Editing a Minibinder Against a Bacterial Glutathione Peroxidase

The target was a glutathione peroxidase from Rhodospirillales, a member of an enzyme family that reduces peroxides.

Target sequence: MPELRRRMVAGGLLGSLAAAPAVADPTAFDFGFEALEGGALPLSEFRGRVLLVVNTASFCGFTPQYAALQRLHDRYTERGLVVVGVPSEDFNQESGDARRVREFCDTMFGITFPMAGLTHVRGPGAHPFFAWAARRAGPVRWNFHKYLVARDGMHVAGFTSHIPPDAPEVLRLLHTKLSATA

Starting binder, 92 residues: MSEEFKIISVDEAIEVIKEYIKKGLTMVEVNLDGEYYPIDPEDFDEVFKVIEEELKKGKYKYANIRIETEDGETLFIMIYGNKATALIKKRR

Here is the predicted structure of the unmutated complex.
């Protein structure tokens, strides 16, 4: 066992070929979703932006938070914010049909920020972004959990469902992250 | 599992709720402007007469009503402003 580990560490004697590629921790921008309207929604297209990633549902007591999320999008997009809505059936308050979710979002709340397709957001089957974010900032426990991701894609803060996305504590951290250079 | 989905008026949502009350209820959840109201399913027909009038007057910015029926259907109603969405799911 020890000899095997020393051999693996010492394997760099052939210069760069023997150096194991450093496995960098993934950033938020290394993940992607299916878009709600179809096609890809890679988070790499938002590299250098502050992300507010929120798991959503159409028939939740917190669903009116869509309005606050849209206001944040309207106000902060040109300053570097991207809001990403991620609909999920995981808490049994959502349609299983992406077209109906899109129609709900458009008609009831006029949502114009990026939306992912229906996604698992908790447990062993969680989408890789949610598994990654949970390790850093705690798991999704209900609808409208929020992950605020710094411009480097590495620093993540979590806010539970009861905390509105425009609550003073969220806005203070958002303003700090928006002021940072990419 | 099957589902039906409709974007409808507030008045139409009220009528859908009334139709579902007739099916016999096993669970009711009501949220009005962010406030949860514990309502016994057997009392909901009488309680909804009051809620109905308040909805018609536009008293609430939003209402979220979830009903489960004895025959295994779940009705979700989301009212926001002057619009509503109904989602019906059958589990059996």
């Amino acid at each position: 066992m020890p000899e095997l580990r020393r051999r693996m560490v010492a394997g760099g004697l052939l210069g760069s070929l023997a150096a194991a590629p450093a496995v960098a921790d993934p950033t938020a921008f290394d993940f992607g979703f299916e878009a709600l309207e179809g096609g890809a929604l890679p988070l790499s297209e938002f590299r250098g932006r502050v992300l507010l990633v929120v798991n959503t549902a159409s028939f939740c007591g917190f669903t009116p938070q869509y309005a606050a999320l849209q206001r944040l999008h309207d106000r902060y997009t040109e300053r570097g914010l991207v809001v990403v809505g991620v609909p999920s059936e995981d808490f049994n308050q959502e349609s299983g049909d992406a077209r109906r979710v899109r129609e709900f979002c458009d008609t009831m709340f006029g949502i114009t920020f990026p939306m992912a397709g229906l996604t698992h957001v908790r447990g062993p089957g969680a989408h890789p972004f949610f598994a990654w974010a949970a390790r850093r900032a705690g798991p999704v426990r209900w609808n409208f959990h929020k992950y605020l991701v710094a411009r480097d894609g590495m620093h993540v803060a979590g806010f539970t469902s009861h905390i509105p996305p425009d609550a003073p504590e969220v806005l203070r951290l958002l303003h700090t992250k928006l002021s940072a250079t990419a | 599992m099957s589902e039906e989905f409709k974007i409808i008026s507030v008045d139409e949502a009220i009528e859908v709720i009334k139709e579902y009350i007739k099916k016999g209820l096993t669970m009711v959840e009501v949220n009005l402007d962010g406030e949860y109201y514990p309502i016994d399913p057997e009392d909901f027909d009488e309680v909804f007469k009051v809620i109905e009038e308040e909805l018609k007057k536009g008293k609430y910015k939003y209402a979220n009503i979830r009903i489960e029926t004895e025959d295994g259907e779940t009705l979700f109603i989301m009212i926001y402003g002057n619009k509503a969405t109904a989602l019906i799911k059958k589990r059996r």

The target site combined a hydrophobic patch, formed by Phe59 in a loop and Pro64, Phe104, Met108 and Phe109 in helices, with a polar region running from Glu89 to Arg100. The binder faced it with a sheet of strands. All structures and outcomes here were predicted by computer and have not been tested experimentally.

The first mutant carried the binder edits I77M, T85M and R91S. Thr85 had rested against target Phe59 and Phe104, Ile77 had grazed Phe59, and Arg91 had no steady partner. The result was a large predicted loss. Met85 also reached target Met108, but binder Phe5 lost touch with Phe104 and binder Lys83 with Thr107. The longer side chain may have crowded its neighbors, and the starting binder remained the working design.

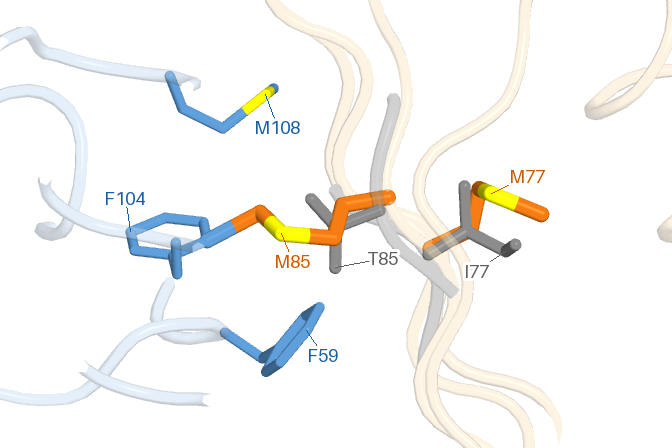
T85M and I77M near target Phe59, Phe104 and Met108, with old side chains in gray, new ones in orange and target residues in blue. Only one of the repeated predictions is pictured each time, with dashes for its possible hydrogen bonds; the text counts only contacts that most of the models share.

The second mutant combined Y62T and R91Y. On the third strand, Tyr62 had lain against target Pro64, while Arg91 had no lasting contact. Predicted affinity increased, and this became the working design. Thr62 still met Pro64, and Tyr91 found no partner. The contacts did not explain the gain, although they suggested that touching Pro64 needed no large ring.

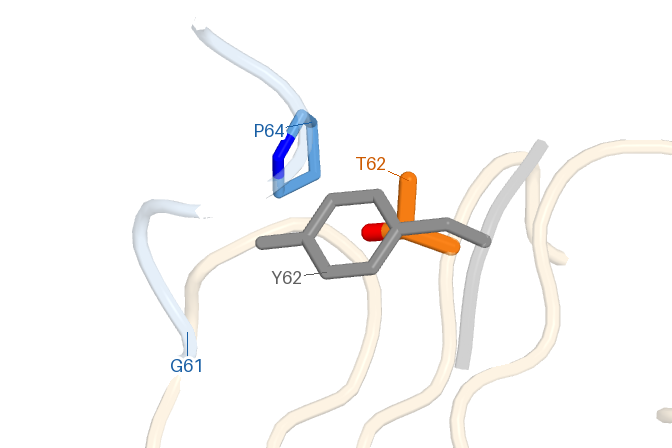
Y62T beside target Gly61 and Pro64.

Next came F76Q and A86S. Phe76 had leaned on target Phe59, and Ala86 had no steady contact. The prediction was essentially unchanged, so neither edit was kept. Gln76 still touched Phe59, Ser86 brushed it, and binder Arg66 gained a hydrogen bond to the backbone of target Asn92. A polar side chain seemed tolerable at 76 in this setting.

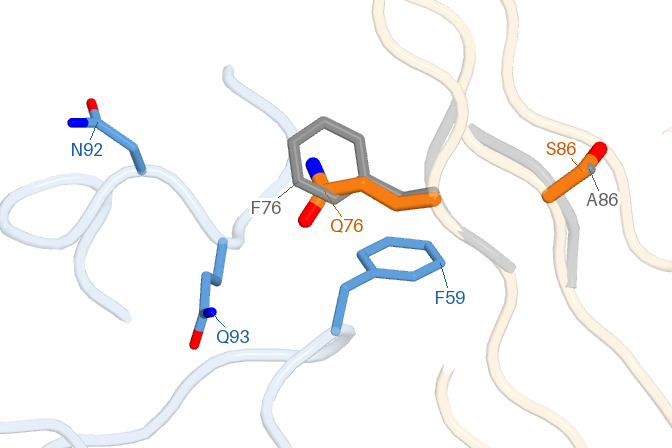
F76Q and A86S with target Phe59, Asn92 and Gln93.

The fourth mutant carried E3N, F5D and F76W. Glu3 had formed a salt bridge with target Arg100 and hydrogen bonds with Ser95 and the backbones at that end of the interface. Phe5 had lain across target Arg100, Glu103 and Phe104, and Phe76 against Phe59. The mutant came out far behind in the prediction, with no reliable placement on the target. Removing both a charge pair and an aromatic ring from the first strand was a plausible cause, as was the bulk of Trp76.

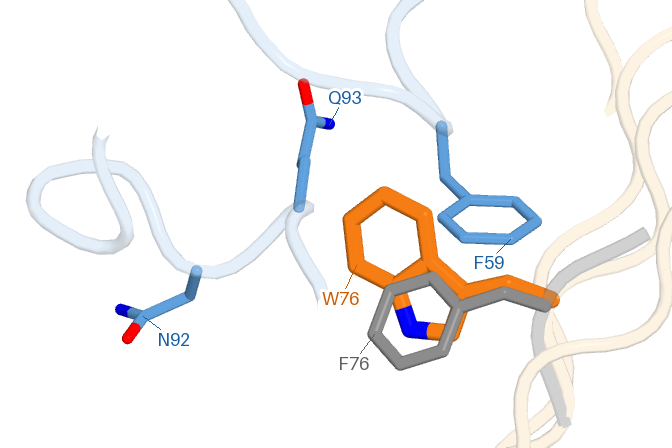
F76W, overlaid on the earlier design's pose, near target Phe59, Asn92 and Gln93.

Another mutant paired F76Q with M78F. Both old residues had touched target Phe59, and Met78, on the fourth strand, also met Thr63 and Phe104. The modelled interaction got much weaker. Yet Gln76 held on to Phe59, and Phe78 extended its reach to target Pro64, Met108 and Phe109. These contacts left the loss unexplained, a reminder that touching more of the target need not improve a design.

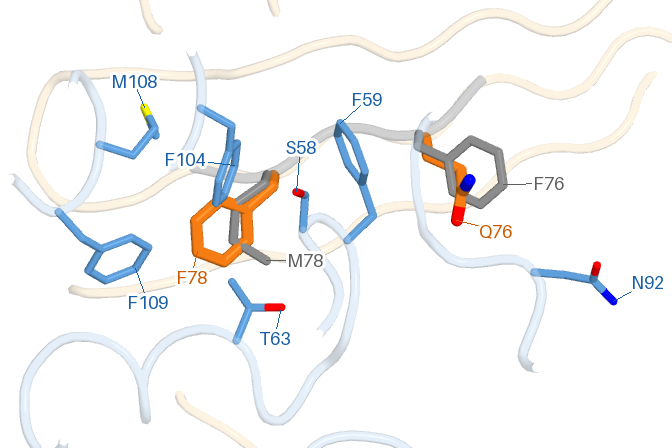
M78F and F76Q with target Phe59, Thr63, Phe104, Met108 and Phe109.

The sixth mutant introduced E3R and Y80F. Glu3 had engaged target Ser95, Gly96 and Arg100, and Tyr80 had rested on Phe109. These edits were predicted to impair binding severely, and the complex could not be placed with confidence. Arg3 would bring a positive charge toward target Arg100, a likelier cause than the missing hydroxyl at 80.

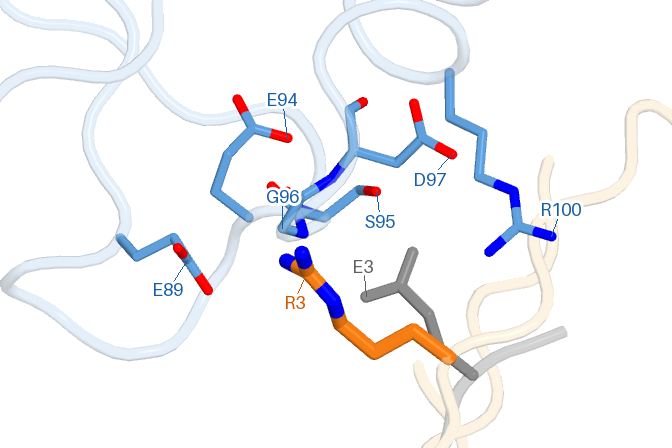
E3R, superimposed on the earlier design's pose, near target Glu89, Ser95, Gly96 and Arg100.

The seventh mutant brought together N64F, M78F and Y80R. Asn64 had hydrogen-bonded to the backbone of target Phe59, Met78 had touched Phe59, Thr63 and Phe104, and Tyr80 had met Phe109. This was a predicted gain, and all three edits entered the working design. Phe64 lay against target Phe59 and Cys60, while Phe78 again spanned the hydrophobic patch. Arg80 ran along target Met108 and Phe109 and hydrogen-bonded to the Met108 backbone, and binder Tyr36 gained a bond to the backbone of target Gly61. Since M78F had also appeared in a losing mutant, its value probably depended on its neighbors, perhaps on having phenylalanines at 64 and 76 around target Phe59.

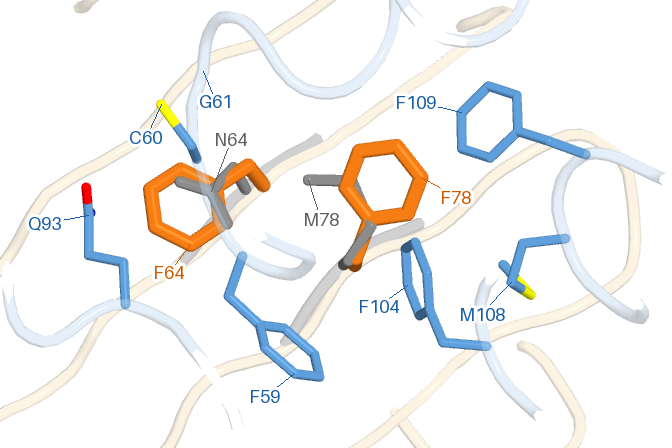
M78F and N64F with target Phe59, Cys60, Phe104, Met108 and Phe109.

From this design came a mutant with E3T, F78N and K83F. Glu3 had paired with target Arg100, Phe78 had covered the hydrophobic patch, and Lys83 had touched Met108. Predicted affinity decreased sharply, and no dependable arrangement of the complex emerged. Threonine could not form the salt bridge, and a small polar asparagine was probably a poor match for the patch.

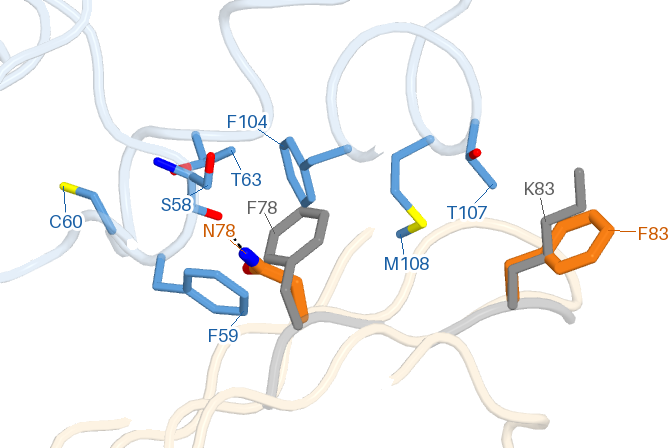
F78N and K83F near target Phe59, Phe104, Thr107 and Met108.

The ninth mutant made the edits F5I and I77V. Phe5 had contacted target Arg100, Glu103 and Phe104, whereas Ile77 only skimmed Phe59. A large predicted loss followed. Val77 behaved like its predecessor, but Ile5 touched only Phe59 and Arg100, and binder Glu3 lost its salt bridge. The ring at 5 may have helped seat the first strand against the target helix in a way that isoleucine could not.

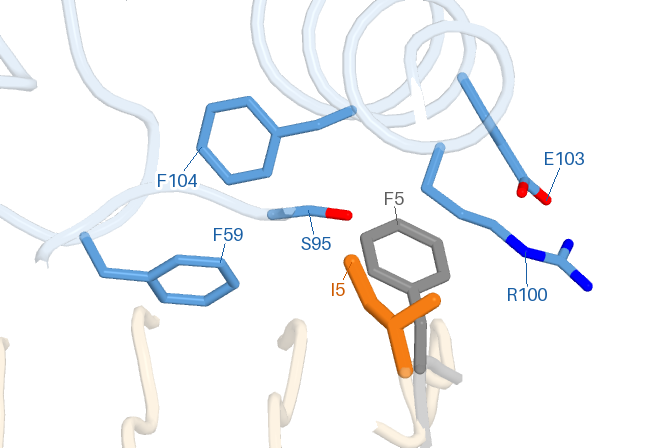
F5I with target Phe59, Arg100, Glu103 and Phe104.

In the tenth mutant the edits were F76W, K83M and A84R. Phe76 had sat against target Phe59 and Gln93, Lys83 against Met108, and Ala84 had lightly touched Met108. The mutant fell far behind in the prediction, its position on the target uncertain. Both mutants with Trp76 had now fared this way, hinting at limited room there, though neither tested it alone.

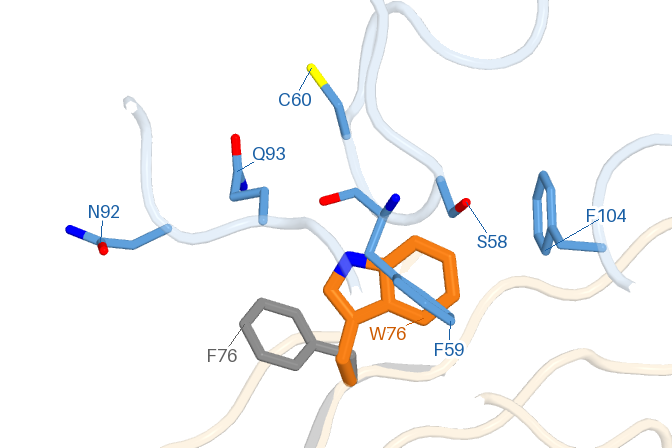
F76W, laid over the earlier design's pose, near target Phe59, Asn92 and Gln93.

The next mutant carried N31Q, R80N and K83D. Asn31 had touched target Gly61, Arg80 had engaged Met108 and Phe109, and Lys83 had met Met108. The modelled interaction weakened greatly. Gln31 and Asp83 kept their partners, and Asn80 kept the backbone hydrogen bond but no longer nestled against Met108. Binder Tyr36 also lost its bond to Gly61. Short polar side chains may have covered this hydrophobic edge less well than the long carbon stems of arginine and lysine.

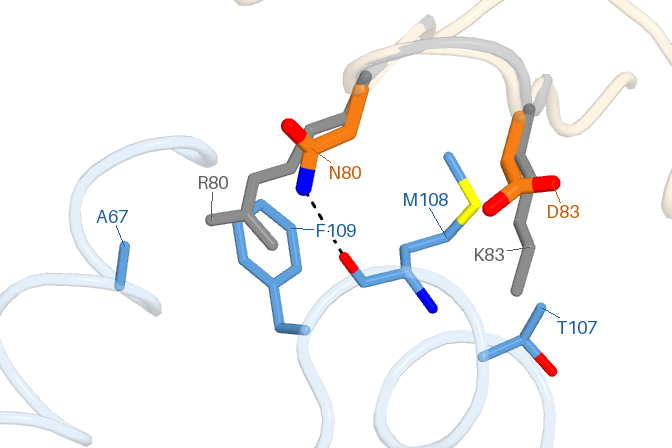
R80N and K83D beside target Thr107, Met108 and Phe109.

The twelfth mutant combined F5S, F64Y and R80Y. Phe5 had spanned target Arg100, Glu103 and Phe104, Phe64 had met Phe59 and Cys60, and Arg80 had bonded to the Met108 backbone. Binding was predicted to be greatly impaired. Tyr64 added hydrogen bonds to target Gln93 and the Phe59 backbone, but Tyr80 lacked the bond to Met108, and Ser5 reached only Arg100. The lost contacts may have outweighed the new bonds.

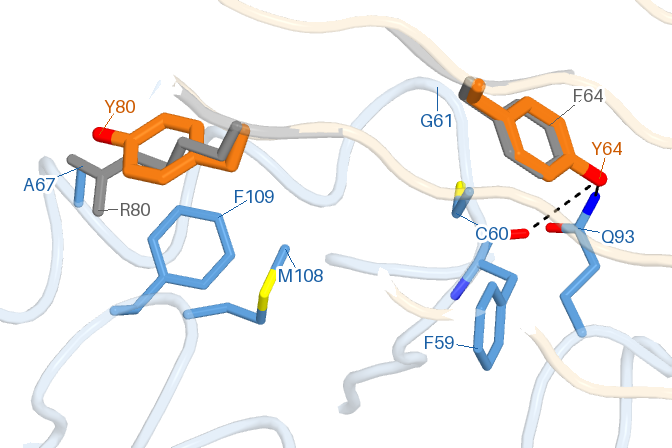
F64Y and R80Y with target Phe59, Cys60, Gln93, Met108 and Phe109.

K83L and L87F followed, both on the fifth strand. Lys83 had touched target Met108, and Leu87 had lain against Phe59 and Ser95. Predicted affinity decreased, though less steeply than in the other losses. Leu83 kept its contact and Phe87 added target Glu94, but binder Glu3 lost its backbone hydrogen bond to Arg100, and binder Phe5 left Glu103. The larger ring may have nudged the first strand aside.

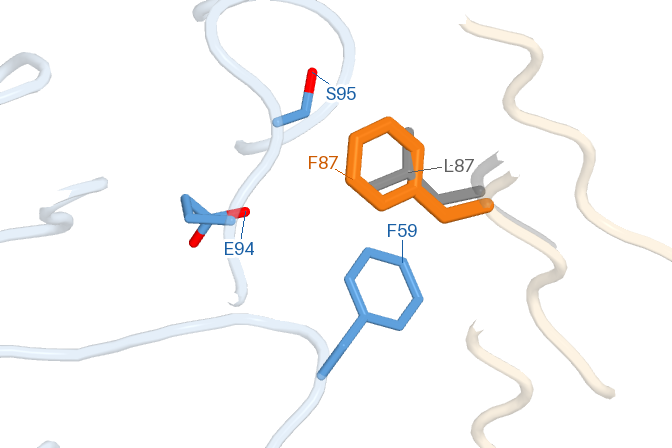
L87F beside target Phe59, Glu94 and Ser95.

The fourteenth mutant carried E29Q, F78L and L87E. Glu29 had brushed target Gln93, Phe78 had filled the patch, and Leu87 had met Phe59 and Ser95. The predicted loss was large. Gln29 had no steady partner, and Leu78 gave up target Phe59, Thr63 and Pro64. Glu87 lost Ser95, while binder Glu3 lost both Ser95 and its salt bridge. Leucine was probably too small to span the patch, and the new acid may have repelled Glu3.

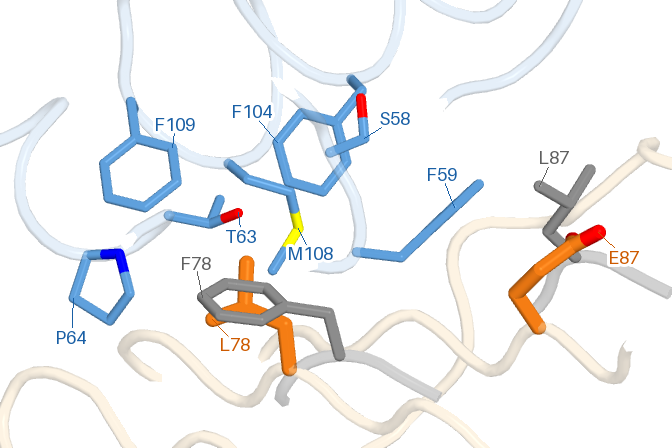
F78L and L87E with target Phe59, Thr63, Pro64, Phe104, Met108 and Phe109.

The fifteenth mutant paired F5D with F64Y. Phe5 had covered target Arg100, Glu103 and Phe104, and Phe64 had touched Phe59 and Cys60. The modelled interaction became far weaker. Tyr64 again made its extra hydrogen bonds, and Asp5 bonded to target Ser95 and formed a salt bridge with Arg100. However, Asp5 missed Glu103 and Phe104, and binder Glu3 lost its own bridge and ended up near the like charge of target Glu89. The two binder acids apparently competed for one arginine.

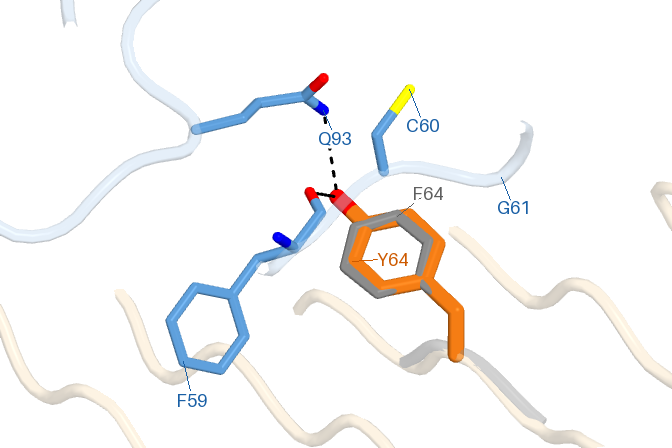
F64Y with target Phe59, Cys60, Gly61 and Gln93.

The best design overall was the seventh mutant, which differed from the start by Y62T, N64F, M78F, Y80R and R91Y. It came out ahead of the starting binder in the prediction, with a confidently modelled interface.

Final sequence: MSEEFKIISVDEAIEVIKEYIKKGLTMVEVNLDGEYYPIDPEDFDEVFKVIEEELKKGKYKTAFIRIETEDGETLFIFIRGNKATALIKKYR

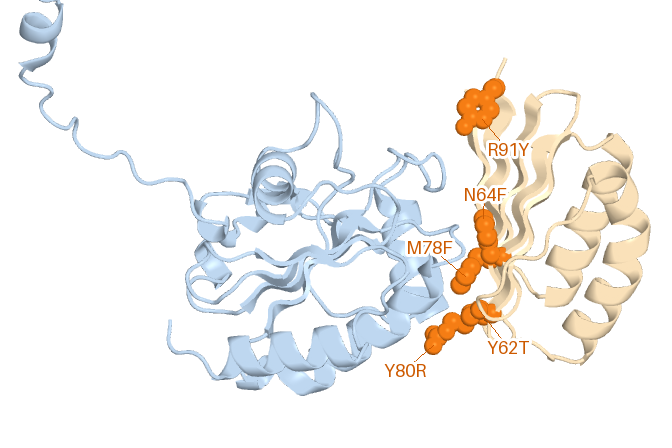
The final complex, with the target in pale blue, the binder in pale orange and the side chains that differ from the start as orange spheres.

For this target, the predictions favored a hydrophobic center with polar anchors at its edges. Binder Phe64, Phe76 and Phe78 gathered around target Phe59, with Phe78 extending across Phe104, Met108 and Phe109, and with Thr85 and Leu87 alongside. At one edge they favored the long side chain of binder Arg80, able to cover Met108 and bond to its backbone, while a small threonine at 62 sufficed for target Pro64. At the other they favored binder Glu3 paired with target Arg100, next to Phe5 lying on the helix. Every mutant that replaced either of those two residues was a large predicted loss.

The predictions also argued against tryptophan at binder position 76, smaller side chains at 78, extra bulk at 85 or 87, and new acids at 5, 83 or 87. Because the edits always came in groups, these preferences remained inferences about individual positions.